# Minibinder variants against a glutathione peroxidase from an Actinomycetota bacterium

Target sequence: MTLKSIELKMIDGAKKTFADFSNGPVLVVNVASRCGLTPQYEALEELQKKYASKGFTVLGVPSGQFFQELADEQAISEYCSTTWGVTFPMTEKSKVNGRSRHALYKELVKAKDSSGKAGPVMWNFEKFLVLPTGEIKRFRPTTKPDDAAIIEAIEGAL

Starting design: GYSEEFKKAMNEKVNKLLELAEELEKNSKDEKGFKIFKDMVKYLKEEYEDYDPDELKSYLEVTIEMIEQLKDFLGDYHEEIIKLFEEILKRV

Here is the predicted structure of the unmutated complex.
């Protein structure tokens, strides 16, 4: 299965595929509303604003697997928009690890980070930059969205 | 799945890690960072059975790399925490 054919159900109920976002580079990030890393929402939104006209998309994937997400998807959507001004697309709440993880994450976790390590998502706000070529660059949770490595990777793919 | 013998050994070491994480949280003036560490140990305890062995091995390898960067944060507990994670990794 290619990444582009993977089905996504969006937080508003719309049905899409990864192809709907992946004409340019896509930064896929698993997110949680109650995590200590939630200030990253602001930096993610700034990336979206800066690069969206050039085909870049931030795709947020809410997950409760790390104990820090709201139960109700309407509450997640309202929190992100009212507190952080989030305008980037978000999927429905999904599993990112384990045998029942979303098909997108079954593929994403094969990607290696800069230390050559693949494997499960480590925590909230892990980042996968999926390039139009199909190449995936992986950044661990503490790498901020405005880190030079992420910016350079986005700009190199535009 | 994992054998009952493996699960018993795993749970013993993860429970010890959780005890250390709770001691660190209690004894620290900086509770935010230690809460994240405690939650990571709790995640491992509750979810490791849902990983294939290769996935669990990868998760533990990245965890150990992270913990090695946290010497100053973990202080006197650093060596014991690393040893516990390494012992778990060896059994996978």
């Amino acid at each position: 299965m290619t990444l582009k054919s993977i089905e996504l159900k969006m937080i508003d109920g719309a049905k899409k595929t990864f192809a709907d976002f992946s004409n340019g580079p896509v930064l896929v990030v698993n997110v949680a509303s109650r995590c200590g890393l939630t200030p990253q929402y602001e930096a993610l939104e700034e990336l979206q604003k800066k690069y969206a006209s050039k085909g870049f998309t931030v795709l947020g994937v809410p997950s409760g697997q790390f104990f820090q997400e709201l139960a109700d998807e309407q509450a997640i959507s309202e929190y992100c928009s009212t507190t952080w001004g989030v305008t980037f697309p978000m999927t429905e709440k999904s599993k990112v690890n384990g045998r029942s993880r979303h098909a997108l994450y079954k593929e994403l976790v094969k990607a290696k980070d800069s230390s050559g390590k693949a494997g499960p998502v480590m925590w909230n706000f892990e980042k996968f930059l999926v390039l139009p070529t199909g190449e995936i660059k992986r950044f661990r949770p503490t790498t901020k969205p405005d880190d030079a490595a992420i910016i350079e990777a986005i700009e190199g793919a535009l | 799945g994992y054998s009952e013998e493996f699960k018993k050994a795993m749970n013993e070491k993860v429970n010890k890690l959780l005890e250390l994480a709770e001691e660190l949280e209690k004894n620290s003036k900086d509770e935010k960072g230690f809460k994240i560490f405690k939650d990571m140990v709790k995640y491992l305890k509750e979810e490791y059975e849902d990983y294939d062995p290769d996935e669990l091995k990868s998760y533990l390898e990245v965890t150990i790399e992270m913990i090695e960067q946290l010497k100053d944060f973990l202080g006197d507990y650093h060596e014991e925490i690393i040893k516990l994670f390494e012992e778990i990794l060896k059994r996978v």

Every structure and every outcome described here is computed, not measured; the labels rest on predicted interface scores, so real affinities remain unknown.

## 1. D39E

The first parent sequence is the starting design. The swap D39E lies on binder helix 2, where D39 hydrogen-bonds to target Q68 and packs against target W123.

The variant is predicted to be deleterious, and the parent sequence stands. The model gives no reliable placement for E39. Charge is unchanged, so the extra length of glutamate may be what fits poorly beside Q68 and W123.

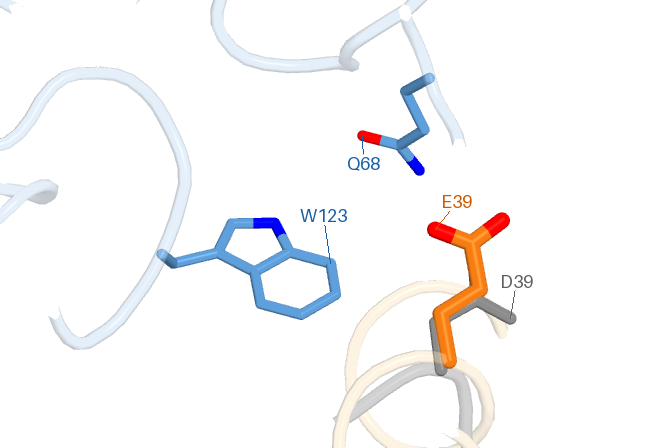
D39E on the binder, laid onto the earlier pose, with the old side chain gray, the new one orange and target residues Q68 and W123 blue. Only one of the repeated predictions is pictured each time, with dashes for its possible hydrogen bonds; the text goes by what most predictions agree on, which may be fewer bonds.

## 2. Y43Q, D52Q, V62D

Three swaps come together. Y43, on helix 2, packs on target F66, F67 and W123 and hydrogen-bonds to N97. D52, in the loop after that helix, only comes near R99. V62, on helix 3, packs on K117, M122 and R140.

The calculation strongly disfavors this variant, which is set aside. None of the new side chains is placed with confidence. Y43Q gives up an aromatic ring among aromatic target residues, and V62D puts a charge where a nonpolar side chain met M122; either could plausibly contribute, but the trial cannot separate them.

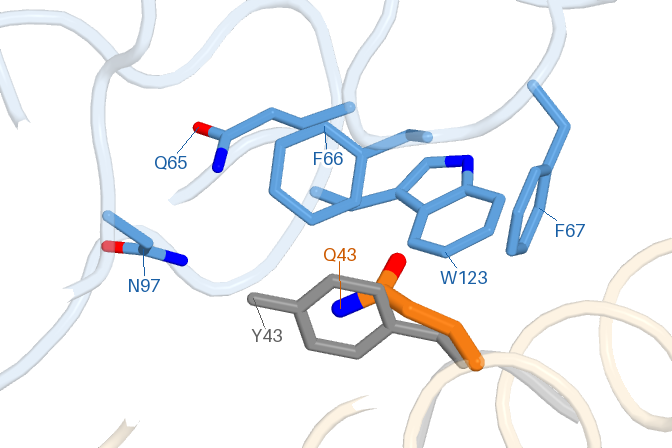
Y43Q, laid onto the earlier pose, near target residues Q65, F66, F67, N97 and W123.

## 3. M40Y, E49D, V62T

M40 and E49 sit on helix 2, V62 on helix 3. M40 packs on target W123, the backbone of E49 hydrogen-bonds to R99, and V62 covers K117, M122 and R140.

This combination is predicted to weaken binding, so the parent sequence is kept. Again the new contacts cannot be read reliably. One possible factor is V62T, which exchanges a nonpolar side chain for a more polar one beside M122, though the other two swaps may matter as much.

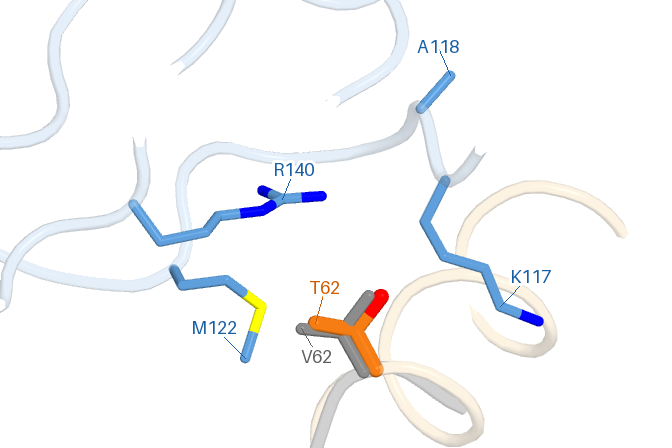
V62T, laid onto the earlier pose, near target residues K117, A118, M122 and R140.

## 4. D39G, E47S, T63I

D39 returns, this time as glycine, with its contacts to target Q68 and W123 at stake. E47, also on helix 2, has no steady target contact, and T63 on helix 3 only grazes M122.

The variant is predicted to be beneficial, and all three swaps enter the parent sequence. G39 keeps only a slight contact with W123, and S47 still has no steady one. I63 now packs on M122, while the side chain of Y59 gains a hydrogen bond to the M122 backbone. Added nonpolar contact at M122 is a likely contributor, but no single swap is isolated.

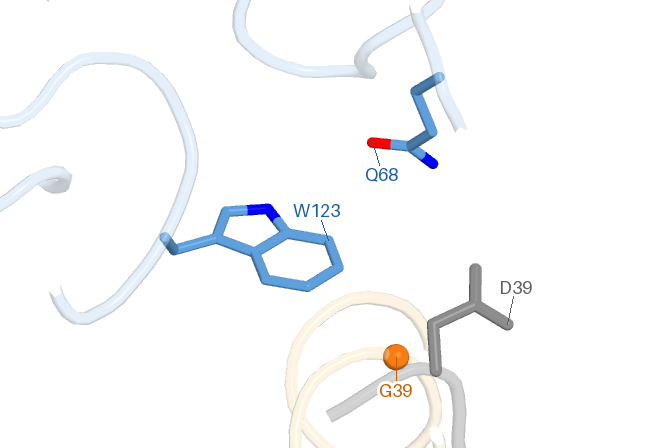
D39G near target residues Q68 and W123.

## 5. Y51K, S58E, E65D

Y51 lies in the loop between helices 2 and 3, where it hydrogen-bonds to target N97 and packs on N97, G98 and P120. On helix 3, S58 sits lightly by G119 and P120, and E65 lightly by S115 and K117.

Binding is predicted to weaken severely, and none of the swaps is retained. No new side chain has a dependable position. Y51K replaces an aromatic ring with a flexible, charged chain next to P120, a plausible but unisolated cause.

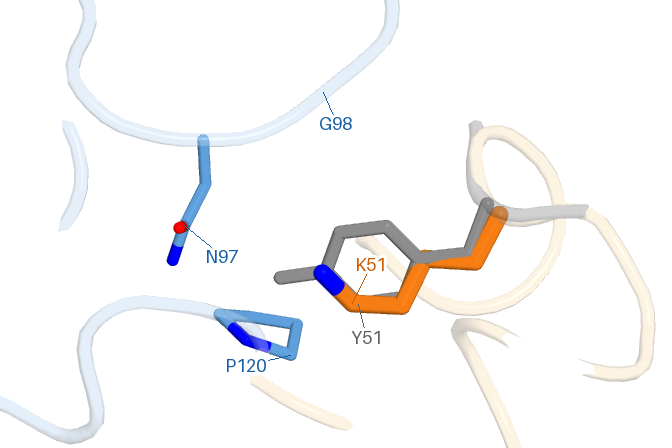
Y51K, laid onto the earlier pose, near target residues N97, G98 and P120.

## 6. E55Q, S58W

Both positions are on helix 3. E55 forms a salt bridge with target R101; S58 is a small residue close to G119 and P120.

The pair is predicted to be highly deleterious, leaving the parent sequence unchanged. The modelled positions of Q55 and W58 are not trustworthy. Glutamine is neutral and cannot form the salt bridge with R101, while tryptophan is far bulkier than serine; the loss may come from either or both.

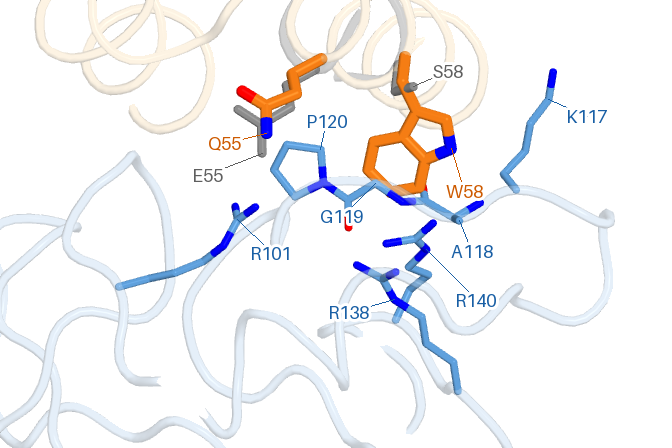
E55Q and S58W, laid onto the earlier pose, near target residues R101, K117, A118, G119, P120, R138 and R140.

## 7. Y51F, Y59V, I63T

Y51 still bonds to target N97 and packs on N97, G98 and P120. Y59, on helix 3, packs on P120 and M122, with its side chain hydrogen-bonded to the M122 backbone. I63 packs on M122.

The calculation disfavors this variant by a wide margin, and the parent sequence remains. The new contacts are uncertain. Y59V and I63T both reduce what the binder can offer around M122, which may explain the drop, although Y51F changes alongside them.

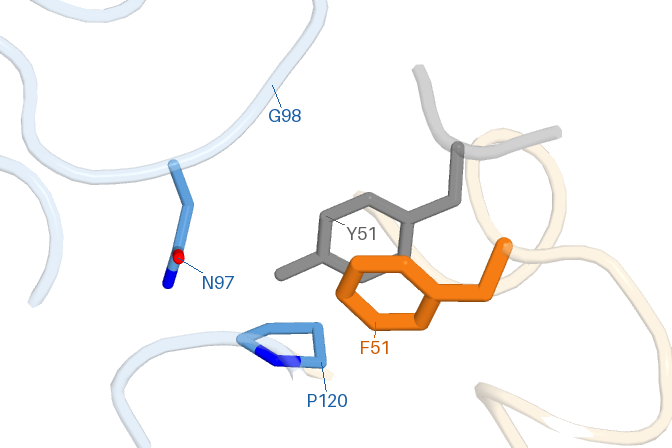
Y51F near target residues N97, G98 and P120.

## 8. Y51L

Here the loop position changes alone: Y51L, replacing a tyrosine that hydrogen-bonds to target N97 and packs on N97, G98 and P120.

The swap is predicted to be strongly beneficial, and L51 joins the parent sequence. It packs on P120 only, without the bond to N97 or the contact with G98. The gain is therefore not explained by the number of contacts; a compact, fully nonpolar side chain may simply suit the space by P120 better.

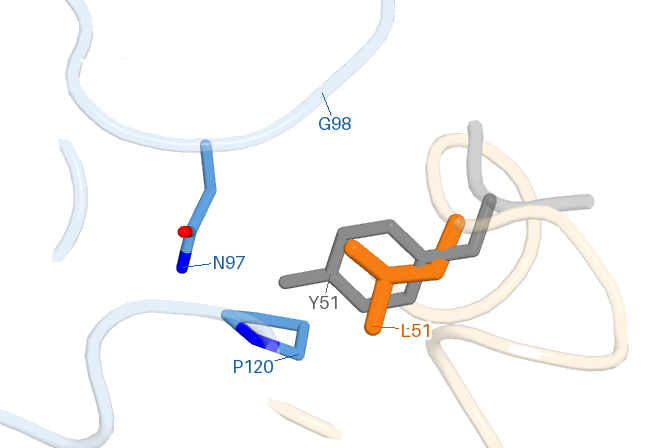
Y51L near target residues N97, G98 and P120.

## 9. E65D

E65, on helix 3, packs on target K117. The swap E65D shortens it by one carbon and keeps its negative charge.

The variant is predicted to be neutral, and the parent sequence is retained. D65 still packs on K117 and now forms a salt bridge with it, while I63 packs on M122. Preserving the charge opposite a lysine probably accounts for the tolerance.

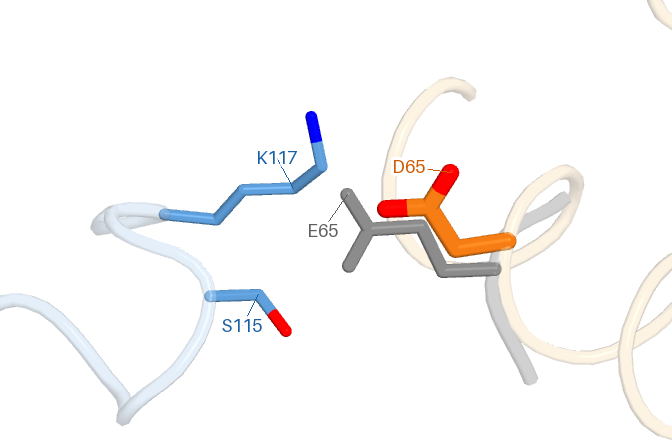
E65D near target residues S115 and K117.

## 10. E49N

On helix 2, the backbone of E49 hydrogen-bonds to target R99. E49N removes the side chain's negative charge.

The effect is predicted to be negligible, and the swap is not carried forward. N49 has no steady target contact, so even the backbone bond disappears, while Y43 gains packing on N97. That bond appears to contribute little by itself.

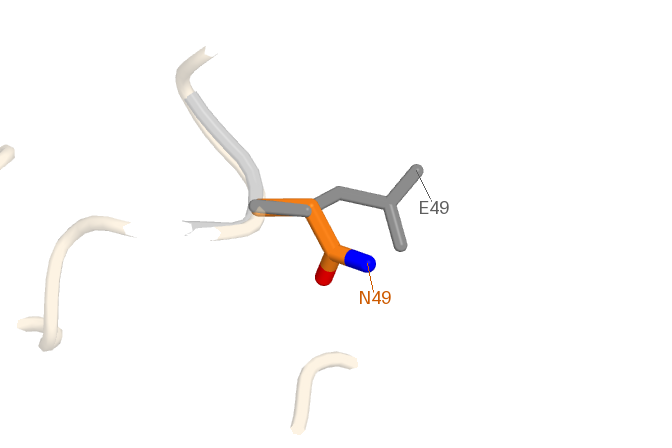
E49N on the binder, with no target residue close enough to be drawn.

## 11. E49D, S58G, E65D

Two familiar positions change with a third. The E49 backbone bonds to target R99, S58 lies lightly against A118, G119 and P120, and E65 packs on K117.

The variant is predicted to be harmful, and the parent sequence stays in place. D49 keeps the backbone bond and D65 forms a salt bridge with K117, but G58 only grazes P120, and L51 loses its packing there. E65D is neutral alone, so suspicion falls on the other swaps or on the combination; reduced contact around P120 is one possible reason.

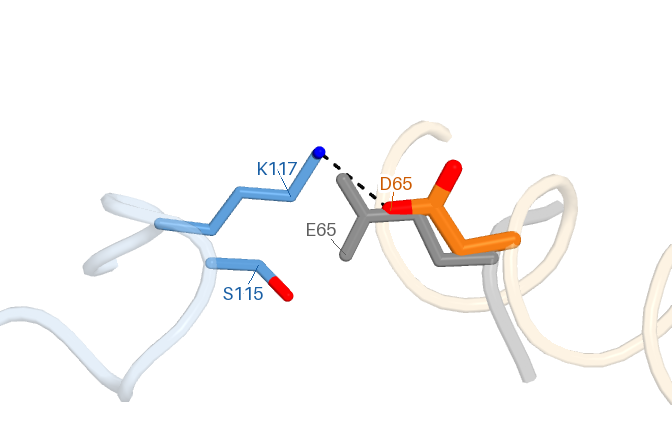
E65D near target residues S115 and K117.

## 12. K32R, Y59E, M66L

K32, on helix 2, comes only slightly near target L37. Y59 packs on P120 and M122 and bonds through its side chain to the M122 backbone. M66, on helix 3, has no steady target contact.

This set is predicted to weaken binding greatly, and none of it is adopted. The new side chains lack reliable positions. Y59E is the swap at an established contact, and it trades an aromatic ring for a negative charge beside nonpolar residues, so it is the likeliest culprit, though not a proven one.

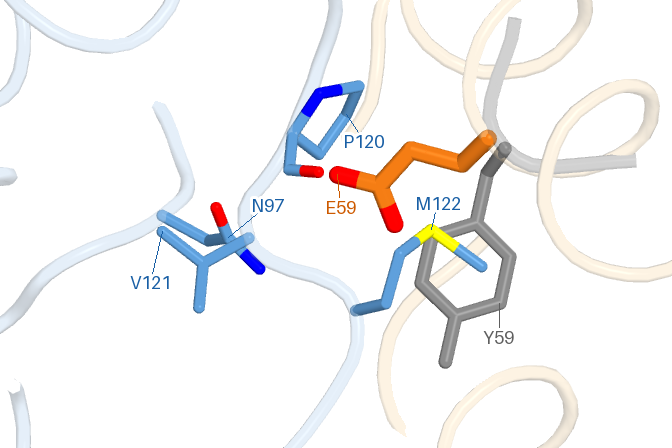
Y59E, laid onto the earlier pose, near target residues N97, P120, V121 and M122.

## 13. S58Y, E65Q

S58 rests lightly near target A118, G119 and P120, while E65 packs on K117.

The calculation strongly disfavors the pair, and the parent sequence is unchanged. Neither new side chain is placed confidently. Tyrosine brings much more bulk to position 58, and glutamine removes the negative charge facing K117. Both are reasonable suspects that this trial leaves entangled.

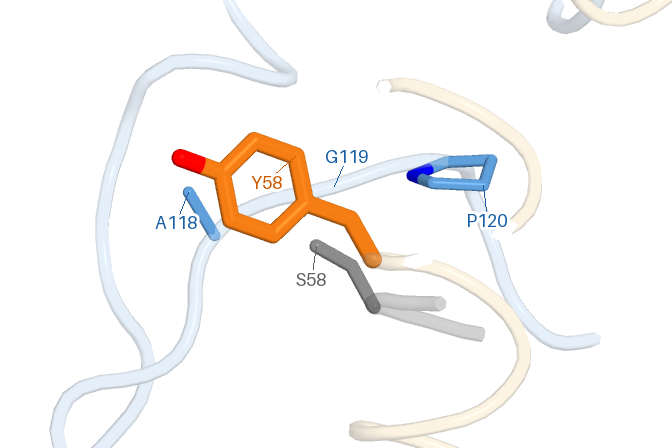
S58Y near target residues A118, G119 and P120.

## 14. E46T, S47L, E49Y

All three residues are on helix 2. E46 packs on target F67, S47 barely reaches F67, and the E49 backbone bonds to R99.

The variant is predicted to be highly deleterious and is dropped. Yet T46 still packs on F67, L47 now does too, and I63 packs on M122. Y49 has no steady contact, but E49N loses the same backbone bond without a penalty. The contacts do not explain this result.

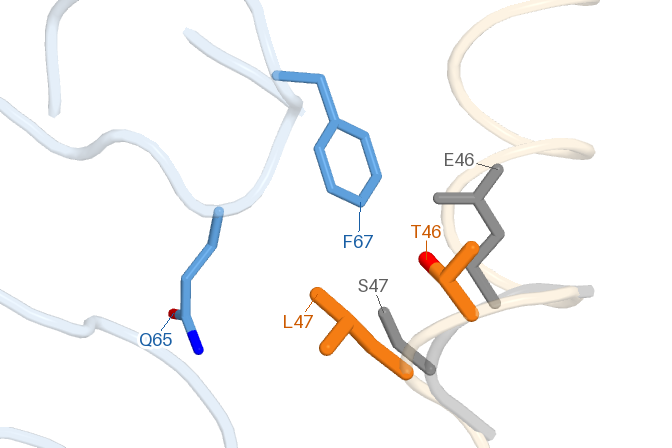
E46T and S47L near target residues Q65 and F67.

## 15. M40I, Y59V

M40, on helix 2, packs on target M122 and W123. Y59, on helix 3, packs on P120 and M122 and bonds to the M122 backbone.

Binding is predicted to weaken sharply, so both original residues stay. The new contacts are unresolved. Valine has neither the aromatic ring nor the hydroxyl of tyrosine, a probable cost at position 59, but M40I could share the blame.

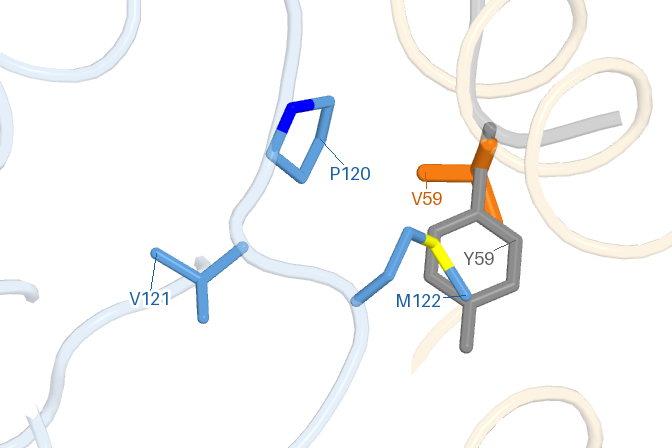
Y59V near target residues P120, V121 and M122.

## 16. D50E

D50, near the end of helix 2, packs on target G98; its side chain also forms a salt bridge with R99 and a hydrogen bond to the R99 backbone. D50E lengthens it while keeping the charge.

The swap is predicted to be harmless, without improving on the parent sequence, which is kept. E50 has only loose contact with Q65, G98 and R99. Retained negative charge near R99 may offset the weaker contacts.

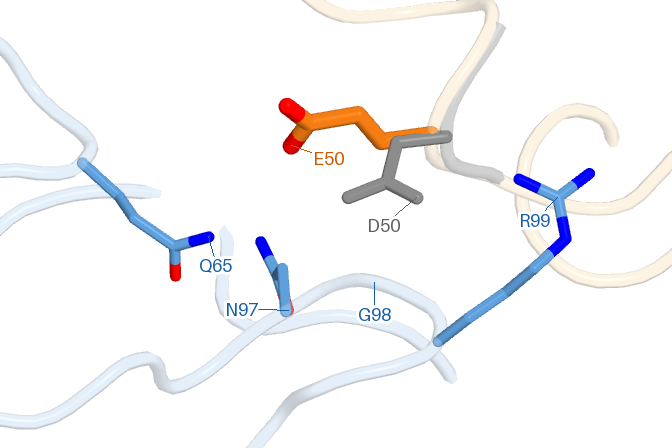
D50E near target residues Q65, N97, G98 and R99.

## 17. E55D, F85L

E55, on helix 3, forms a salt bridge with target R101 and packs on P120. F85, on helix 4, has no steady target contact.

The variant is predicted to be helpful, and both swaps enter the parent sequence. D55 preserves the salt bridge and the packing on P120, L85 remains away from the target, and L51 loses its packing on P120. Keeping the acid opposite R101 fits the result, but the contacts do not show where the gain arises.

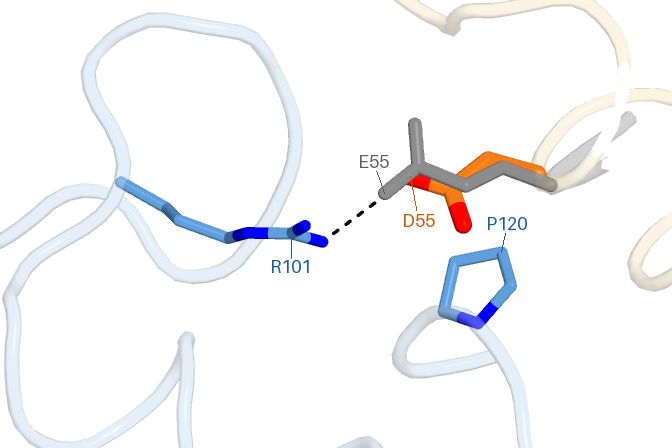
E55D near target residues R101 and P120.

## 18. K29P, K38R, E46L

K29, in a loop, and K38, on helix 2, have no steady target contact. E46 packs on target F67.

The combination is predicted to be neutral, and the parent sequence is not updated. L46 still packs on F67, and P29 and R38 remain uninvolved. Elsewhere, M40 loses packing on W123, E61 its salt bridge with K117, and V62 its packing on R140. Nonpolar contact between L46 and F67 may compensate.

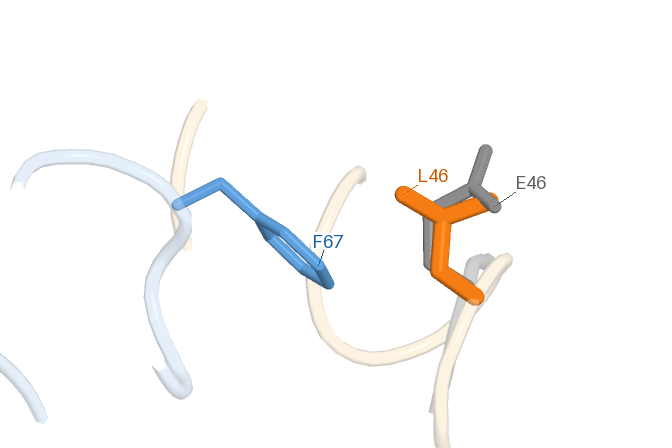
E46L near target residue F67.

## Final design

The best design carries D39G, E47S, Y51L, E55D, T63I and F85L, and is predicted to bind far better than the starting design.

Final sequence: GYSEEFKKAMNEKVNKLLELAEELEKNSKDEKGFKIFKGMVKYLKESYEDLDPDDLKSYLEVIIEMIEQLKDFLGDYHEEIIKLLEEILKRV

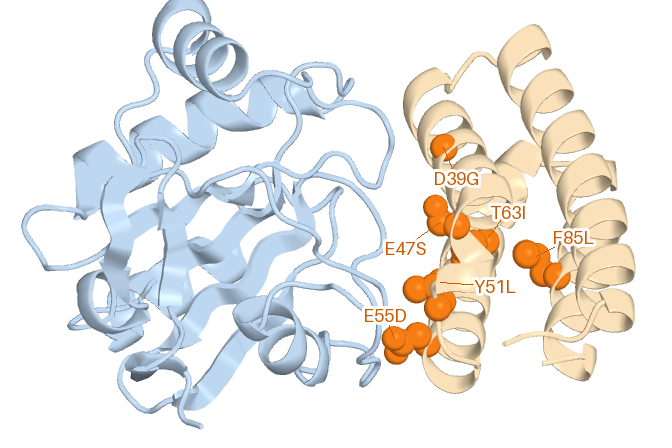
The whole final complex, with the target pale blue, the binder pale orange and the side chains that differ from the start shown as orange spheres.

## What this target wants from a binder

The predictions favor a nonpolar and aromatic surface over target P120, M122 and W123, edged with acids. In the final model, I36 and M40 pack on W123, Y43 packs on F66 and bonds to N97, and Y59 and V62 cover M122. Every swap tried at 40, 43, 59 or 62 falls in a losing variant, always with company, so keeping these residues is prudent rather than proven.

Acids suit the basic target residues: D50 at R99, D55 at R101, and E61 and E65 at K117. Changing acid length is tolerated at 50 and 65, and it accompanies a gain at 55. Both variants that neutralize 55 or 65 lose badly, though each also enlarges S58.

Position 51 gives the clearest lesson: leucine alone is strongly favored over tyrosine. At 39, glutamate is disfavored, while glycine appears within a winning set. Position 58 is best left as serine, since glycine, glutamate, tyrosine and tryptophan all occur in losing combinations. Position 49 tolerates asparagine, so its backbone bond to R99 is a poor priority. Above all, the predictions advise against putting charge or lost bulk at the M122 contacts, and against judging a swap by its number of contacts alone.